The surface this nanobody covered on its target, a ribonuclease P protein component from Candidatus Curtissbacteria, was mostly loop, with acidic, basic and leucine side chains lying close together and helices alongside. All structures and outcomes described here are model predictions, and none was tested experimentally.

Target sequence: MLPSKSRLKTSFFRSESKKYKKRVWGKNIVLSFEKGSGQLKAGVVVSKKIAALATRRNRIKRMIYESLRGYQDKLNGDLVIIVKEDLADLKKAEVEKILQPLLKKLI

Starting nanobody: DVQLQASGGGSVQAGGSLRLSCVASQNISSMNSMGWYRQVPGSQRERVALIIRDFRAYAGSVEGRFTISRDNAKNSIYLQMNNLKPEDSAVYYCRAFRGEDYWGQGTQVTVSS

The predicted pose of the binder on its target:
Amino acid sequence: MLPSKSRLKTSFFRSESKKYKKRVWGKNIVLSFEKGSGQLKAGVVVSKKIAALATRRNRIKRMIYESLRGYQDKLNGDLVIIVKEDLADLKKAEVEKILQPLLKKLI
Amino acid sequence: DVQLQASGGGSVQAGGSLRLSCVASQNISSMNSMGWYRQVPGSQRERVALIIRDFRAYAGSVEGRFTISRDNAKNSIYLQMNNLKPEDSAVYYCRAFRGEDYWGQGTQVTVSS
């Protein structure tokens, strides 16, 4: 699981970035990446419209953060992972199958 | 408030094929996810296949042999089961999720060696 110190703070999501961002569009997940010089900072966005129950939103976030394990040395900058479907019924390995091809486009 | 009716089970020899059907009483395009589960007496119900939009997931034991599909016009999902093995014998249930779980009544699949 991606350590909490490598996760984007809530204040990041409130600000509007003026920096260039690269987007990768998948059917279930969209990535927004702003390259930087520091270690990977990542955040996961799961809205109530995607999953109404907090337990399901938290499960989705956990699986995605677990799937980012090992990318701390491969990506430098700020990564926002925007979830477009309720993925809470998937296993971690299945979330990885969705996420890995998208992450490879950022390397 | 969503009714699911599963059918298509039966007896078949190992290596054979069956196709399960699950008809929903409401528009399946509104479901967050749909899938097939199976249960052998004395065991927990296990997920066999799941569909979320265009993403399909399978249990490792059925990968390459089973295919889940959806027909929105018929409000149905299907499970095509090929190269059946005795360990596939179980009651198969369809499931839909939209805020809460909805389950079909199940259909028995029996595979003899």

Numbering runs sequentially along each chain, without an antibody scheme, and edits always refer to the binder. At the start, CDR2 lay across the target's E85, L87 and L90, while CDR1 and CDR3 both reached its D89. The framework's R47 hydrogen-bonded to the backbone of that aspartate and formed a salt bridge with the target's E94. Each candidate was made from the best design so far, the baseline, and compared with it.

The first candidate was I52→Y/Y58→K, in CDR2. I52 had packed against the target's E85, L87 and L90, while Y58 only grazed its E94. The pair was predicted to weaken binding. Y52 hydrogen-bonded to E85 and the backbone of D86, but K58 found no steady partner and the binder's F55 lost the target's I98. The larger ring may have shifted the loop, though neither edit was tried alone.

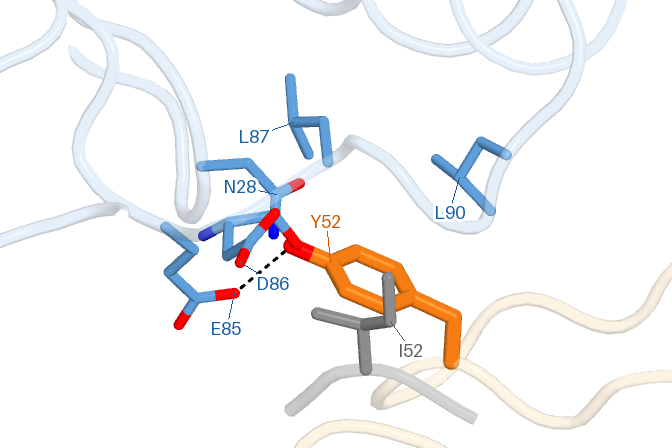
I52→Y near target E85, D86, L87 and L90, with the old side chain gray, the new one orange and target residues blue. These views use one predicted model apiece and draw its polar contacts as dashes; the text goes by what most predictions agree on, which may be fewer bonds.

S33→Y/R95→Y changed both side chains that bonded to the target's D89: a hydrogen-bonding serine in CDR1 and a salt-bridging arginine in CDR3. This candidate was far less likely to bind, by the model, and could not be placed reliably. Crowding and lost charge pairing were both plausible causes.

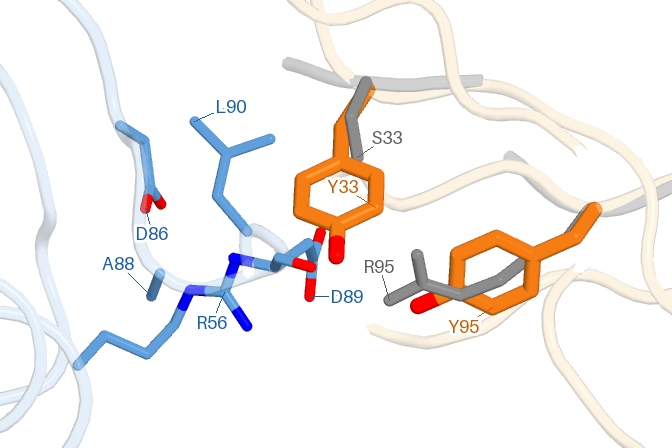
S33→Y/R95→Y laid onto the baseline pose, near target R56, D86 and D89.

I52→V/F97→Y trimmed the isoleucine lying on the target's E85, L87 and L90 and added a hydroxyl to the CDR3 ring resting on its R56. Together they were expected to enhance affinity, and this became the baseline. V52 kept only L90, Y97 gained a hydrogen bond to R56, and the binder's F55 reached the target's K97. The new bond or a better seated CDR2 could have been responsible.

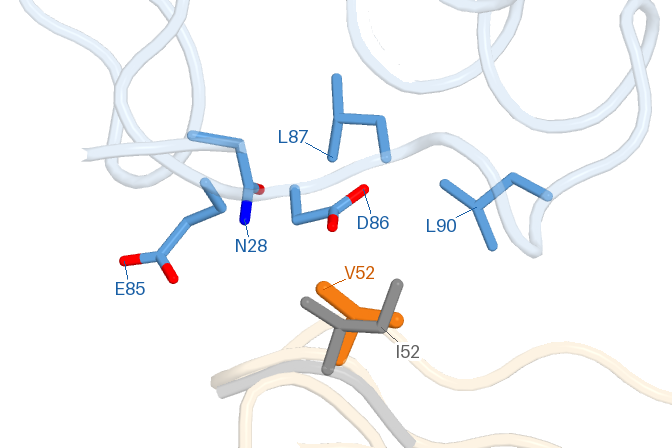
I52→V beside target E85, L87 and L90.

S33→D put an acid in place of the serine that hydrogen-bonded to the target's D89. It was predicted to be very harmful, and no dependable pose emerged. A carboxylate here would face D89, with D86 nearby, so repulsion was a likely contributor.

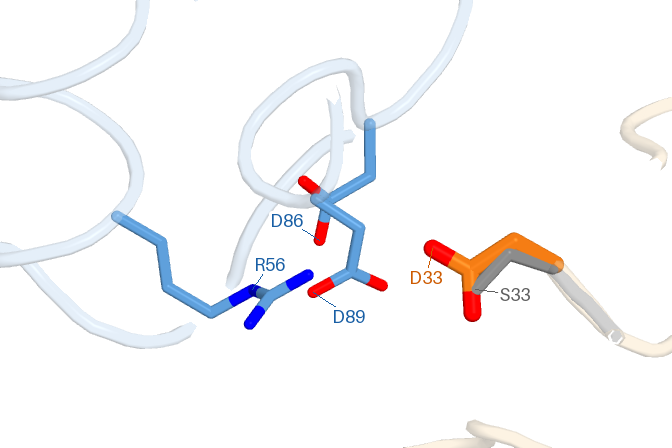
S33→D overlaid on the baseline pose, with target R56, D86 and D89.

R95→T removed the arginine that paired with the target's D89 but also sat near its positively charged R56. The model made this candidate less likely to bind. Threonine held no steady contact, suggesting that the salt bridge was worth more than the neighbouring like charge cost.

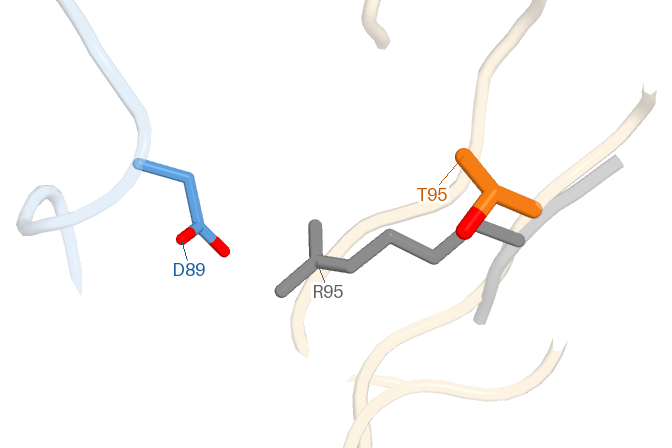
R95→T near target D89.

In L50→Y/D54→S, the leucine had packed on the target's D89 and the aspartate had formed a salt bridge with its K27. Predicted binding weakened sharply. With no trustworthy complex to inspect, the bulk of the tyrosine could not be separated from the loss of the acid.

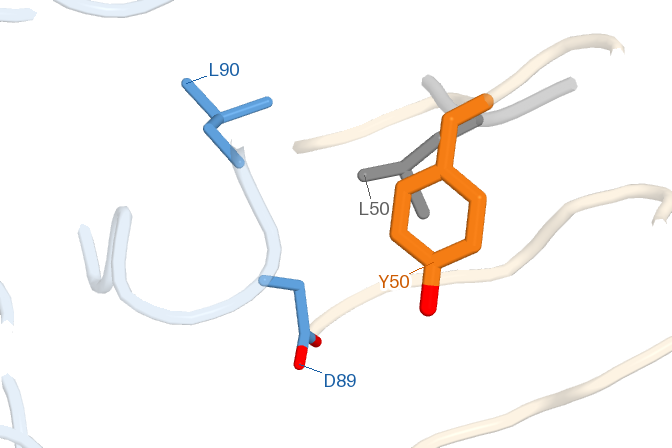
L50→Y beside target D89 and L90.

S33→Y/V52→N altered the serine bonded to the target's D89 and the valine against its L90. The combination was expected to reduce affinity greatly, and its placement was uncertain. Tyrosine at 33 had now appeared in two such candidates, hinting at limited room, although asparagine might also have suited the leucine poorly.

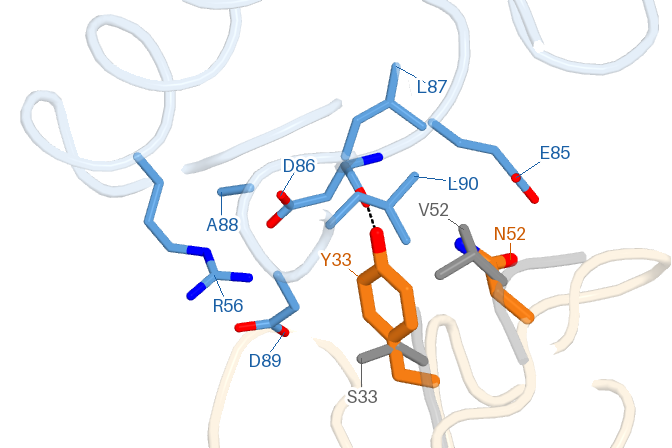
S33→Y/V52→N near target E85, D86, D89 and L90.

F55→L exchanged the CDR2 ring that lay on the target's L90, E94, K97 and I98 for a smaller hydrophobe. This was predicted to be harmless but no gain, so the baseline stood. Leucine retained L90 and I98, apparently the essential part of the packing. Elsewhere, the binder's D54 lost the target's K27, while its N32 gained a hydrogen bond to D86.

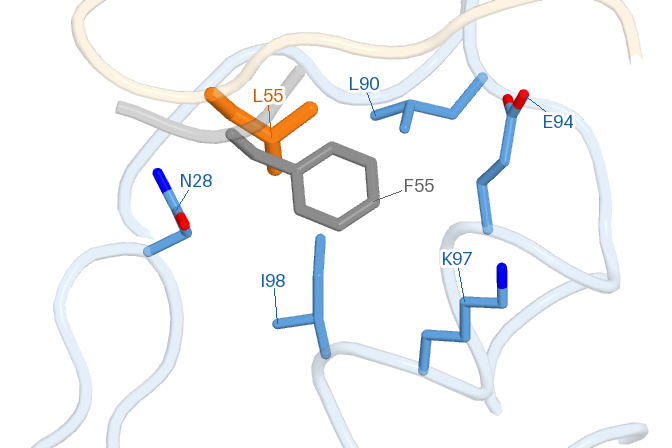
F55→L among target L90, E94, K97 and I98.

R53→Y replaced a CDR2 arginine that packed on the target's K27 and E85 and formed a salt bridge with the latter. It was predicted to be harmful. Tyrosine still touched E85, but presumably could not replace a positive charge beside that acid.

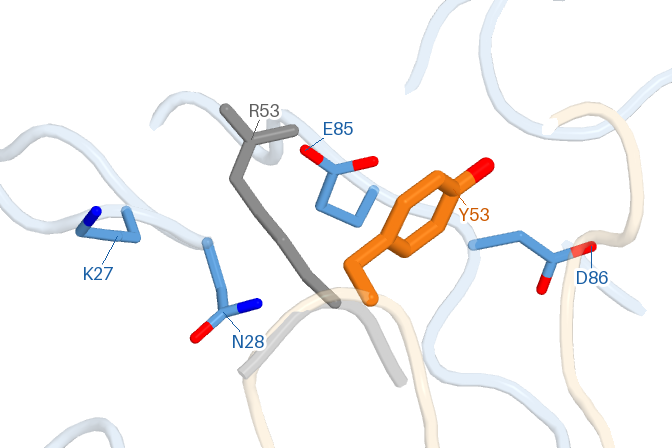
R53→Y with target K27, N28 and E85.

V52→T introduced a hydroxyl where valine touched the target's L90. Expected affinity stayed about the same, and valine was kept. Threonine hydrogen-bonded to the target's E85, and the binder's L50 took up the L90 contact, but the salt bridges from its R53 and D54 disappeared. Gains and losses seemed to cancel.

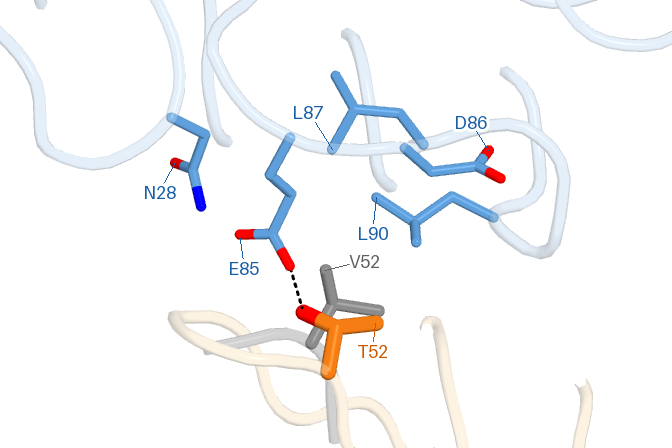
V52→T near target E85, L87 and L90.

F55→W enlarged the ring on the target's L90, E94, K97 and I98. The edit was predicted to weaken binding. Tryptophan kept all but E94, while the binder's V52 came off L90. Since leucine had been tolerated, the indole was probably too bulky to settle there.

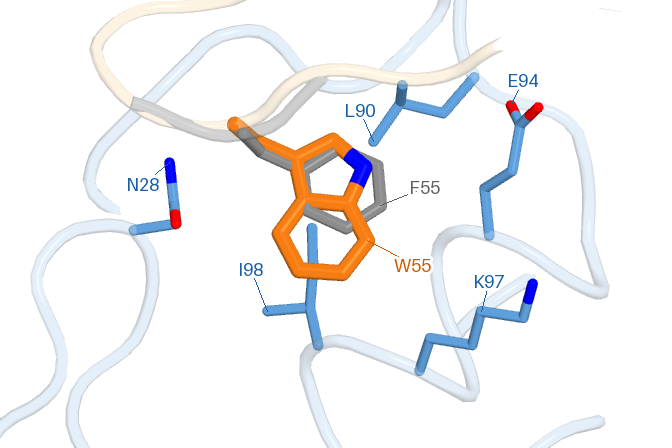
F55→W against target L90, E94, K97 and I98.

R53→L/R95→Y took away the arginines paired with the target's E85 and D89, respectively. By the model, this candidate was much less likely to bind, and its pose was unresolved. That fitted the predicted cost of uncharged replacements at each position alone.

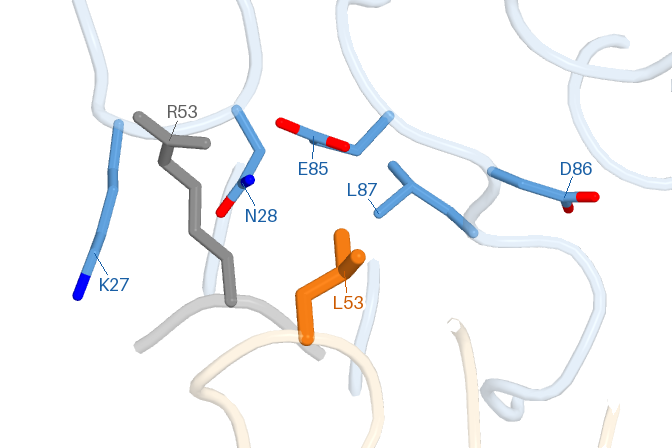
R53→L near target K27, E85 and D86.

S33→E/Y58→F changed the serine bonded to the target's D89 and the tyrosine that brushed its E94. A large drop in affinity was expected, and no convincing arrangement was found. Given the earlier aspartate result and how little Y58 touched, the glutamate was the likelier cause.

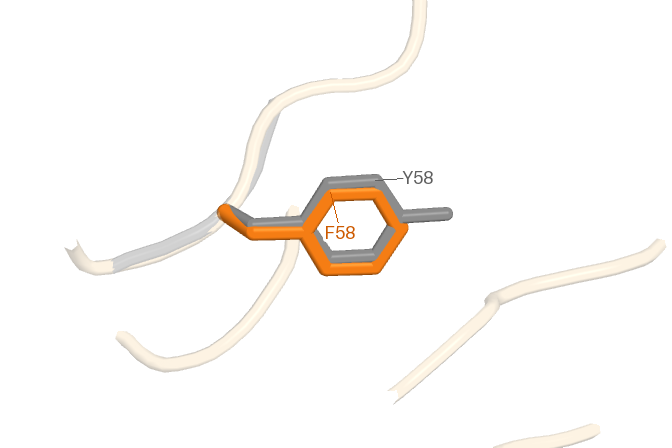
Y58→F laid onto the baseline pose, with no target residue close enough to draw.

N32→S shortened a CDR1 residue that packed on the target's D86. It was predicted to be helpful and was carried forward. Serine made only glancing contact with D86, so no new bond explained the gain; a smaller residue may simply have fitted more easily.

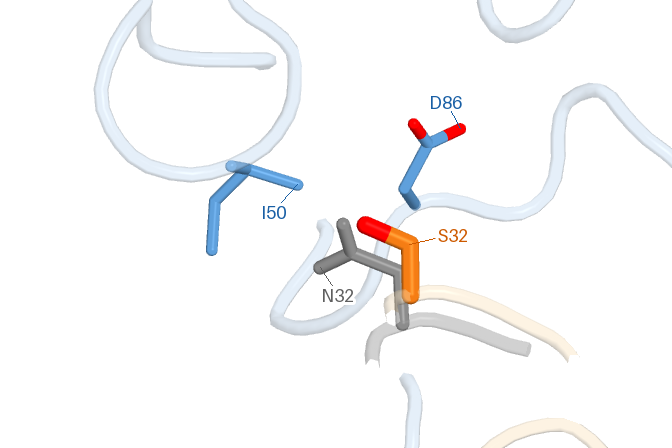
N32→S near target I50 and D86.

R53→K offered a different base where arginine touched the target's K27 and paired with its E85. Predicted binding was essentially unchanged, and arginine stayed. Lysine packed on E85 without a steady salt bridge. Set beside tyrosine, this suggested that nearby positive charge mattered more than the exact pairing.

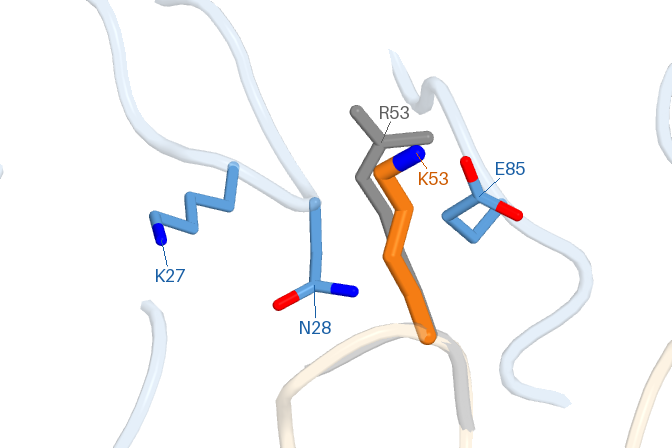
R53→K with target K27, N28 and E85.

Y97→R replaced the tyrosine that packed on and hydrogen-bonded to the target's R56. This edit was predicted to strengthen binding, giving a new baseline. Arginine still packed on R56 despite their like charges, and it formed a salt bridge with the target's D86, the probable source of the gain. The binder's V52 and R53 also reached the target's N28, while S33 lost its hydrogen bond to D89.

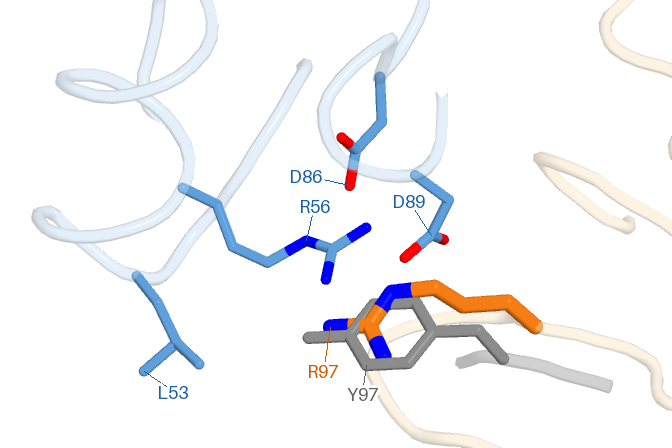
Y97→R among target R56, D86 and D89.

M34→V/R98→K changed residues in CDR1 and CDR3 that had no steady contact with the target. The candidate was more likely to bind, by the model, and both edits were kept. Neither new side chain made steady contact either, although the binder's R53 gained a hydrogen bond to the backbone of the target's K84. Any effect was presumably indirect, perhaps through loop shape, and could not be assigned to one edit.

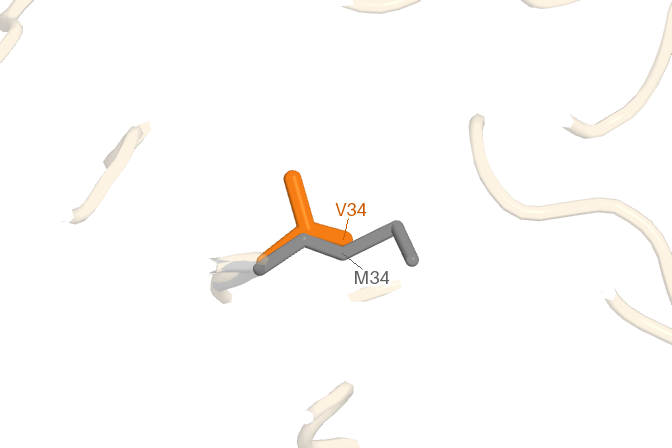
M34→V, with no target residue near enough to be shown.

That candidate was the best overall. It carried N32→S/M34→V/I52→V/F97→R/R98→K relative to the start and was far more likely to bind, by the model, with a confidently predicted interface.

Final nanobody: DVQLQASGGGSVQAGGSLRLSCVASQNISSMSSVGWYRQVPGSQRERVALIVRDFRAYAGSVEGRFTISRDNAKNSIYLQMNNLKPEDSAVYYCRARKGEDYWGQGTQVTVSS

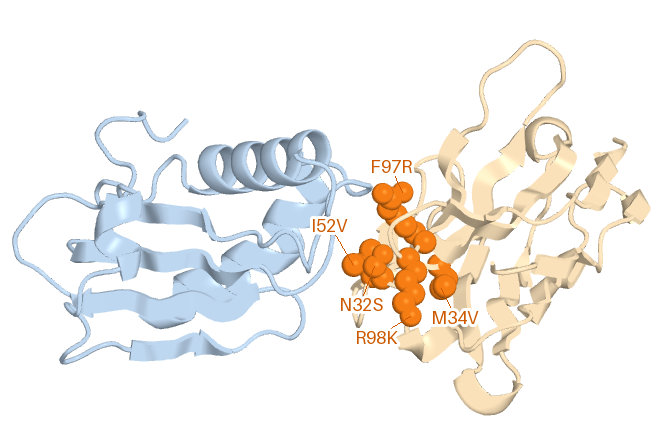
The final complex, with the target pale blue, the binder pale orange and side chains that differ from the start as orange spheres.

The predictions favored a binder that met the target's acidic loop with positive charge: arginine or lysine at 53 beside E85, arginine at 95 for D89, and arginine at 97 for D86, even with the target's R56 close by. They favored phenylalanine or leucine at 55 on the target's L90 and I98, compact valine or threonine at 52, and serine at 32 and 33. The binder's R47, L50 and D54 remained in the interface, but were never varied alone. The things to avoid were tryptophan at 55, loss of charge at 53 or 95, and an acid or, less certainly, a large ring at 33. Because that serine's hydrogen bond vanished in an improved design, its value probably lay in being small and uncharged.